Our target was a DUF2141 domain-containing protein from Brevundimonas, possibly just one domain of it. The site was a stretch of beta strands and the loops around them, with exposed methionines, aromatic rings and a scattering of charges.

Here is the target sequence: MFHPAALIAAAILFAPPAVAGQSDPTASVRLTFETGAQTGAVMVALYDQATYAEGAPIRSARIDVAAGEASVAFDGLADADYAVKAFHDVNGNGRMDTNPFGLPIEPFAFSNNAVGNMGPADWDRARLPVSGQTVQTINIR

We began with a 65-residue minibinder, two helices joined by a loop: SEEEEEKELFAFMFKTMELMHAVYQYFIENGGDENSEAFQLVMKLLQKMMEYYMEKMEKRKEEEQ

The predicted pose of the binder on its target:
């Protein structure tokens, strides 16, 4: 006669290992933003390769800079390349600062601190491999 | 869902900002005059669209509090 605890342990040991642990994505990325102004919020968008150029982000977040926040983490990611677009709404009230020609002057940034050439930074420059617990500091001034 | 709506707001916001930069660069590279009424109206429209998305995102934050 088996002890009830032994039955529970046997069931756990008899369960097949999760050989395809890839079905439970566990990678994460923690992003820290260095801002010039300590006002407003940083709007953060995370993309994968399929969505970066023309799609919606796969994750998004708002960092309340005025409240002293500077970082965000995206968990539950597959091991893959991702890219970040970020925008600093320095006023925090839906108003945008522009130069005299109407071009936005609010800071924006991309992963790897990549810079664009007359547009958003190219995927090849912005892509950030994520596996395990990945971290990056992004300058957004 | 609210998560999907938020992601679409982010997509529209970033795409609108990218369009403002593209329109500006196209105009300047093609000998544009910043005093052109047509150019000023286009940039003002795009600015209003951008501010609409920014305001919607800030109002969602306020409602969550």
């Amino acid at each position: 006669m088996f002890h009830p605890a032994a039955l529970i342990a046997a069931a756990i040991l008899f369960a097949p290992p999760a050989v395809a642990g890839q079905s439970d994505p566990t990678a994460s990325v923690r992003l820290t933003f260095e801002t010039g102004a300590q006002t407003g919020a940083v709007m953060v968008a995370l993309y994968d390769q399929a969505t970066y150029a023309e799609g919606a982000p796969i994750r998004s977040a708002r960092i309340d800079v005025a409240a002293g926040e500077a970082s965000v983490a995206f968990d539950g990611l597959a091991d893959a390349d991702y890219a970040v677009k970020a925008f600093h709404d320095v006023n925090g009230n839906g108003r945008m600062d522009t130069n005299p020609f109407g071009l936005p002057i609010e800071p924006f940034a991309f992963s790897n601190n990549a810079v664009g050439n007359m547009g958003p930074a190219d995927w090849d420059r912005a892509r950030l491999p994520v596996s395990g617990q990945t971290v990056q500091t992004i300058n957004i001034r | 869902s609210e998560e999907e709506e938020e992601k679409e707001l982010f997509a529209f916001m970033f795409k609108t900002m990218e369009l403002m930069h593209a329109v500006y660069q196209y105009f300047i590279e093609n000998g544009g005059d910043e005093n052109s009424e047509a150019f000023q109206l286009v940039m003002k429209l795009l600015q209003k669209m951008m501010e609409y998305y920014m305001e919607k995102m800030e109002k969602r934050k306020e409602e969550e509090q």

All the structures and binding outcomes that follow were computed by a model, and none was measured. Each design was compared with its parent sequence, meaning the best one up to that point.

## Design 1: M20I and K61A

Let's start with M20I in the first helix and K61A in the second. Predicted affinity fell. Binder M20 had rested against target M96 and P104, whereas isoleucine only grazed target I105. Alanine at 61 removed a like charge near target R62, but gave up the contact with it too, and the binder shifted on the site. Lost reach may have mattered at either position.

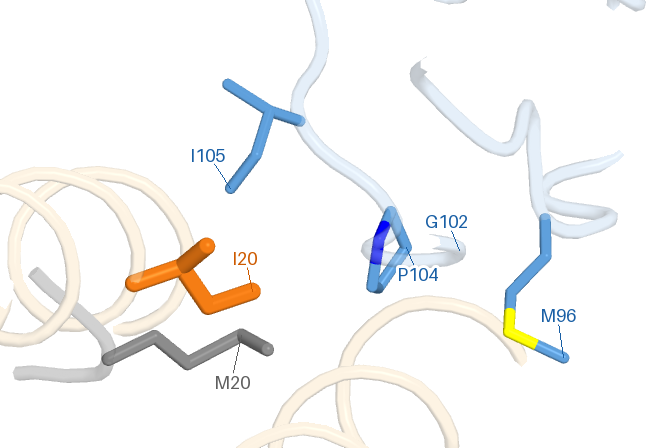
M20I near target M96, G102, P104 and I105, with the old side chain in gray, the new one in orange and target residues in blue. These views use one predicted model apiece and draw its polar contacts as dashes; the text counts only contacts that most of the models share.

## Design 2: E5V

Next came E5V in the first helix, which was predicted to impair binding. Neither side chain made a lasting contact with the target, yet the binder moved, and its K7 left target P57 and I58. Valine generally suits a helix less well than glutamate, but no contact at position 5 explained the result.

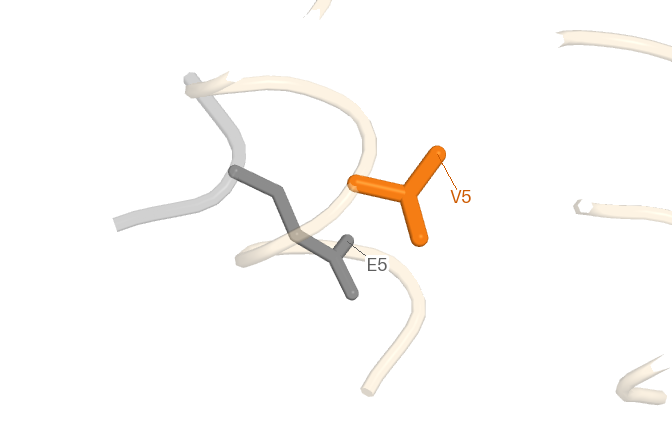
E5V, with no target residue near enough to be drawn.

## Design 3: E34A

In the binder's loop, E34A was computed to be unfavorable. Both side chains lay against target F101, so the local contact told us little. Farther away, binder F10 and F14 gained contacts on the strands, while binder K7 lost its hold on target P57 and I58, including a backbone hydrogen bond.

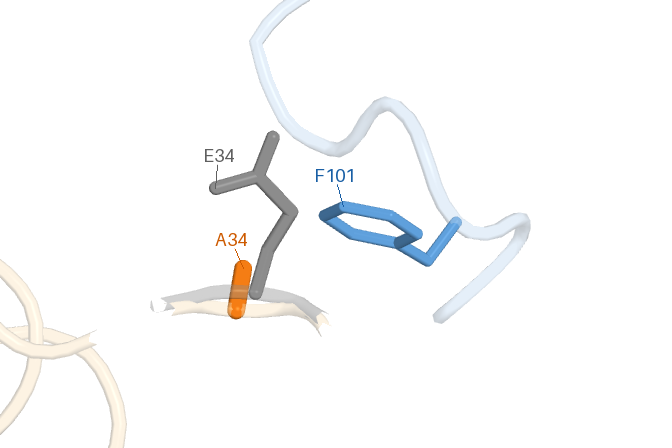
E34A beside target F101, with the old binder laid onto the new pose.

## Design 4: A11G

With A11G in the first helix, predicted affinity rose. The alanine had sat against target A56, while glycine only brushed target Y47 and P57. Binder K7 gained a contact with target R59, and binder E58 lost one with target G92. Glycine usually costs helix stability, but dropping the methyl group may have let this helix settle more comfortably against the target. This became the parent sequence.

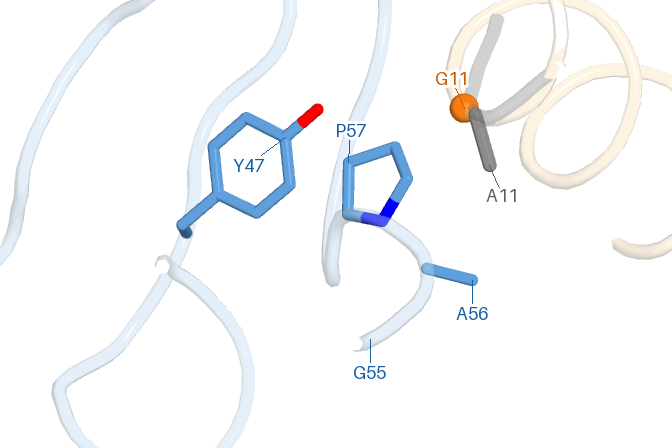
A11G among target Y47, G55, A56 and P57.

## Design 5: E51D

The design with E51D in the second helix was predicted to bind worse. Glutamate had leaned on target R95 and hydrogen-bonded to the backbone of target M96. Aspartate did neither and scarcely reached target G94, while binder Q47 lost target M96 and T98. The charge was the same, so the missing methylene was the likely problem.

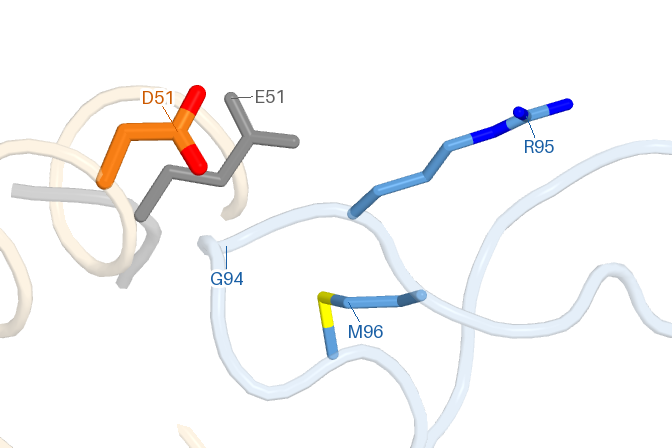
E51D beside target G94, R95 and M96.

## Design 6: M20R

Back in the first helix, M20R lowered predicted affinity. Arginine traded methionine's contacts with target M96 and P104 for one with target I105 and a salt bridge to target E106, and the binder changed position. Notice that a new salt bridge did not guarantee a gain. As with isoleucine, leaving that nonpolar patch may have been the cost.

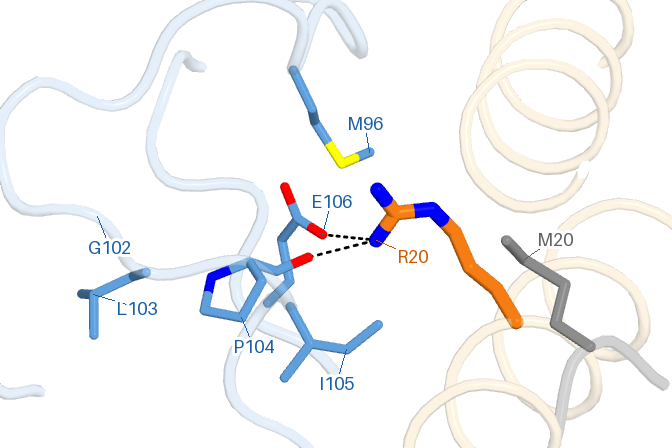
M20R with target M96 and the stretch from G102 to E106.

## Design 7: E18D and H21Y

Pairing E18D with H21Y, both in the first helix, left predicted affinity about the same. Aspartate kept glutamate's salt bridge to target K85 and its contact with target P120. In the parent sequence histidine touched target L103, and tyrosine extended that to P104, F108, M118 and G119. Binder K15, however, lost its salt bridge to target E54. Gains and losses may have cancelled, and the parent sequence stood.

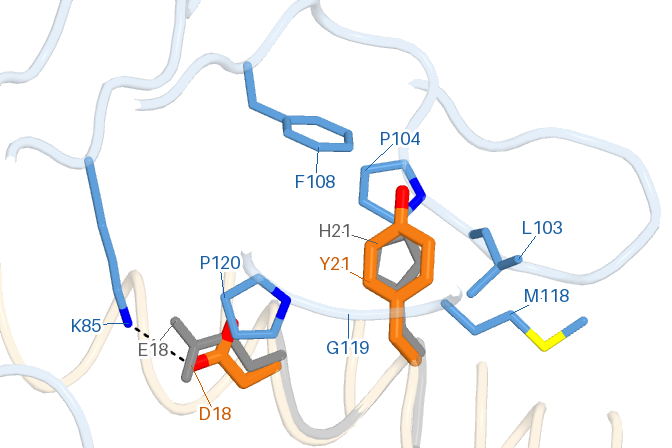
H21Y and E18D with target K85, L103, P104, F108, M118 and P120.

## Design 8: E18K

Reversing a charge with E18K was computed to be unfavorable. Lysine still touched target P120, but formed its salt bridge with target E54, where glutamate had paired with target K85. That suggested the pairing with K85 was the more useful one.

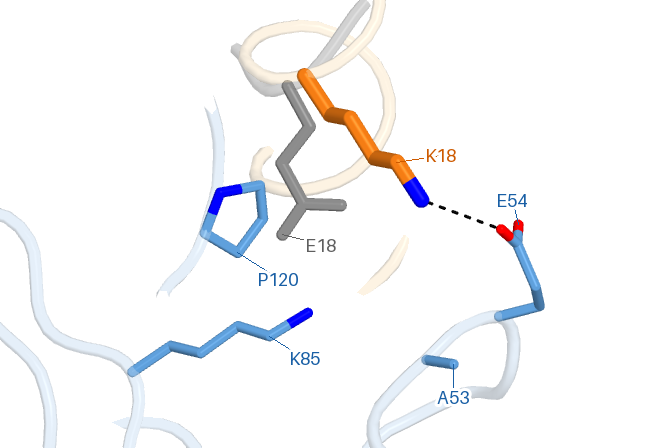
E18K among target A53, E54, K85 and P120.

## Design 9: E18P

At the same position, E18P was predicted to impair binding severely. The model could not place the binder reliably, so there were no new contacts to read. Proline could not replace the salt bridge to target K85 and, lacking a backbone amide hydrogen, probably disrupted the helix too.

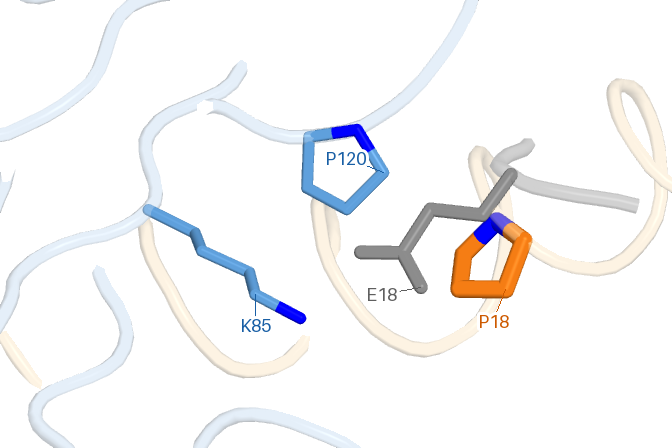
E18P near target K85 and P120, with the variant laid onto the earlier design's pose.

## Design 10: M13N and N35Y

Here M13N in the first helix came with N35Y in the loop, and predicted affinity fell sharply. Binder M13 had lain against target M43 and F87, while binder N35 had no regular partner. No trustworthy arrangement of the complex emerged. A polar amide may have suited that greasy surface poorly, but this design could not separate the two changes.

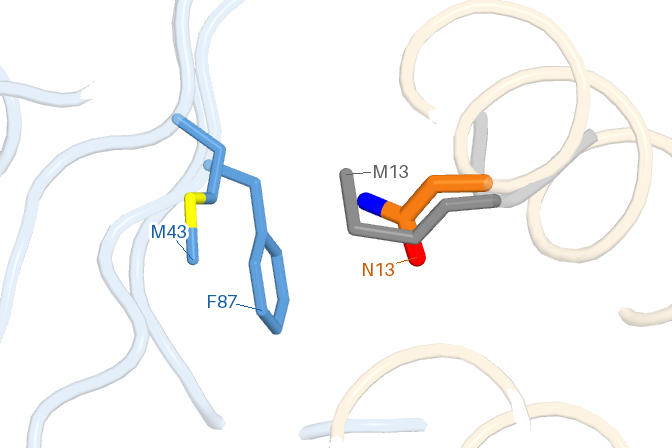
M13N near target M43 and F87, with the variant laid onto the earlier design's pose.

## Design 11: F10I and H21Y

Together, F10I and H21Y in the first helix were predicted to improve binding. Isoleucine kept phenylalanine's contacts with target M43, S60 and A61, though not V44, and binder F14 gained target M43. Tyrosine again spread beyond target L103, onto P104, F108 and M118.

Perhaps the smaller residue eased the fit on the strands while the larger ring covered more nonpolar surface. Neither change was tested alone, and H21Y had brought no net gain alongside E18D, so the credit belonged to the pair. Both joined A11G in the parent sequence.

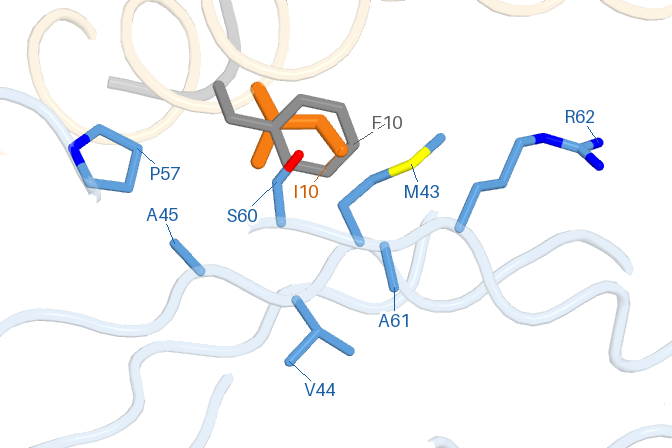
F10I with target M43, V44, A45, P57, S60, A61 and R62.

## Design 12: M13N

On this new parent sequence, M13N alone was computed to be unfavorable. Asparagine gave up methionine's contact with target M43, touched target F87, and hydrogen-bonded to the backbone of target G94 and M96. Meanwhile binder F14 lost target M43, and binder M17 lost target F87. The new hydrogen bonds apparently did not repay the disturbed hydrophobic packing.

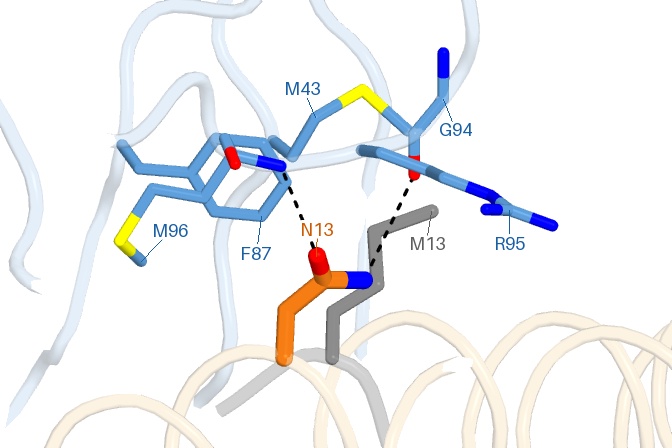
M13N with target M43, F87, G94, R95 and M96.

## Design 13: E18D and F39Y

Combining E18D with F39Y in the second helix was computed to be roughly neutral. Aspartate again preserved the contacts with target K85 and P120. Binder F39 had only skimmed target F101, whereas tyrosine lay against it and hydrogen-bonded to its backbone. The added contact brought no evident benefit, and neither change was kept.

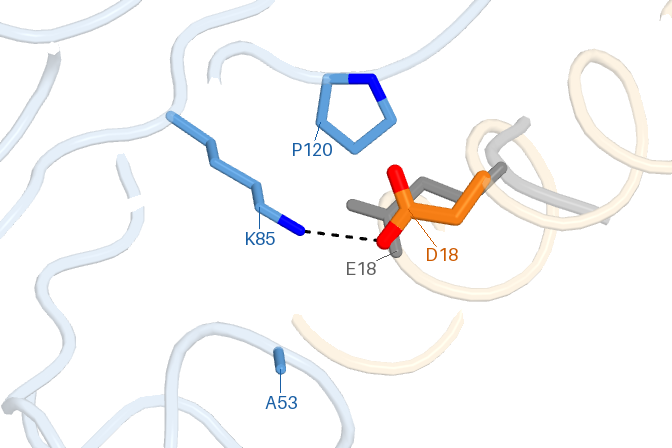
E18D near target A53, K85 and P120.

## Design 14: M50R and E51I

With M50R and E51I in the second helix, the design was predicted to bind far worse. Binder M50 had covered target F87 and M96. Arginine kept M96, reached target P104 and paired with target E106, but left F87. Isoleucine lost glutamate's contacts along target G94 to M96, backbone hydrogen bond included. Binder I10, M13 and F14 also came away from target M43, so the disturbance seemed to span both helices.

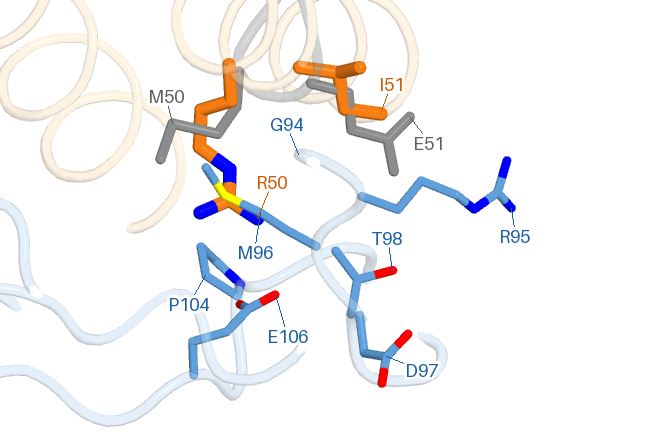
M50R and E51I with target G94 to T98, P104 and E106.

## Design 15: M20R and N35Y

When M20R was combined with N35Y, predicted affinity fell steeply. Arginine kept methionine's contact with target P104 and hydrogen-bonded to the backbone of target G102, but lost target M96. Unlike asparagine, tyrosine at 35 reached target F101, while binder Y24 lost that residue and binder Y21 lost target L103. Both designs containing N35Y fared very poorly, which cast suspicion on it, although it was never tested alone.

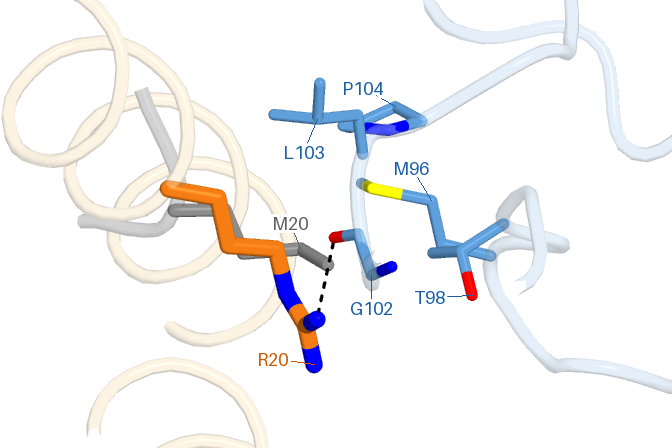
M20R among target M96, T98, G102, L103 and P104.

## Design 16: Q25N

Shortening an amide with Q25N in the first helix left predicted binding essentially unchanged. Glutamine had made only glancing contact with target M118, and asparagine hydrogen-bonded to its backbone. Such a bond may do little more than replace one to water. The change was not carried forward.

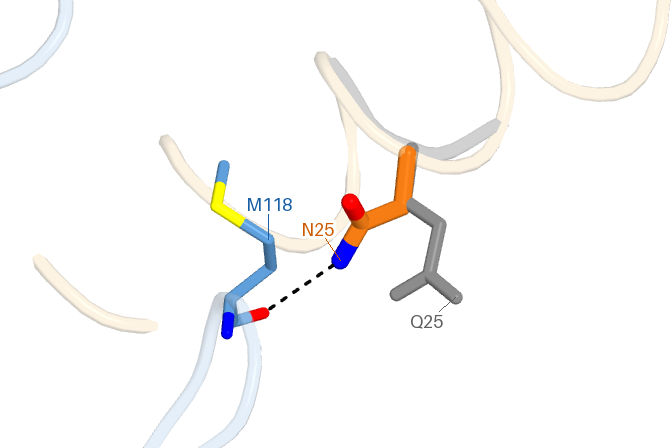
Q25N beside target M118.

## What the predictions favored

The best overall was design 11, which carried F10I, A11G and H21Y. It was predicted to bind far better than the starting design, and its interface was modelled with confidence.

Here is its sequence: SEEEEEKELIGFMFKTMELMYAVYQYFIENGGDENSEAFQLVMKLLQKMMEYYMEKMEKRKEEEQ

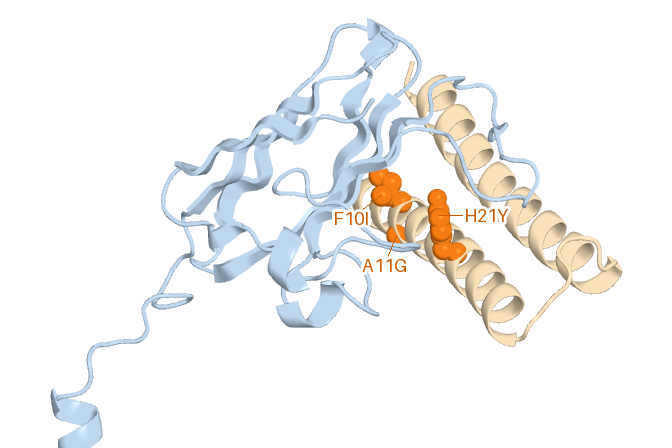
The whole final complex, with the target in pale blue, the binder in pale orange and the side chains that differ from the start as orange spheres.

So what did this target want? The predictions favored a broad nonpolar face across both helices. Binder I10, M13, F14 and M17 covered the strands around target M43 and F87, and binder M50 and M54 met target F87 and M96. Binder M20 spanned target M96 and P104, while binder Y21 and Y24 laid aromatic rings around target L103 and M118. Several of these, including F14, M17, Y24 and M54, were never varied, so the case for them rested on modelled contacts alone. The predicted gains came from glycine at binder position 11, and from isoleucine at 10 together with tyrosine at 21.

Around that face, the predictions favored an acid at binder position 18 to pair with target K85, with either length apparently tolerated. At 51 they preferred glutamate, long enough to reach the backbone of target M96.

They argued against proline or a positive charge at binder position 18, and against replacing the methionines at 13, 20 and probably 50 with polar or charged residues. Valine at 5, alanine at 34 and possibly tyrosine at 35 were also unfavorable. Above all, they favored keeping the hydrophobic packing intact, even when a new salt bridge or hydrogen bond was offered in exchange.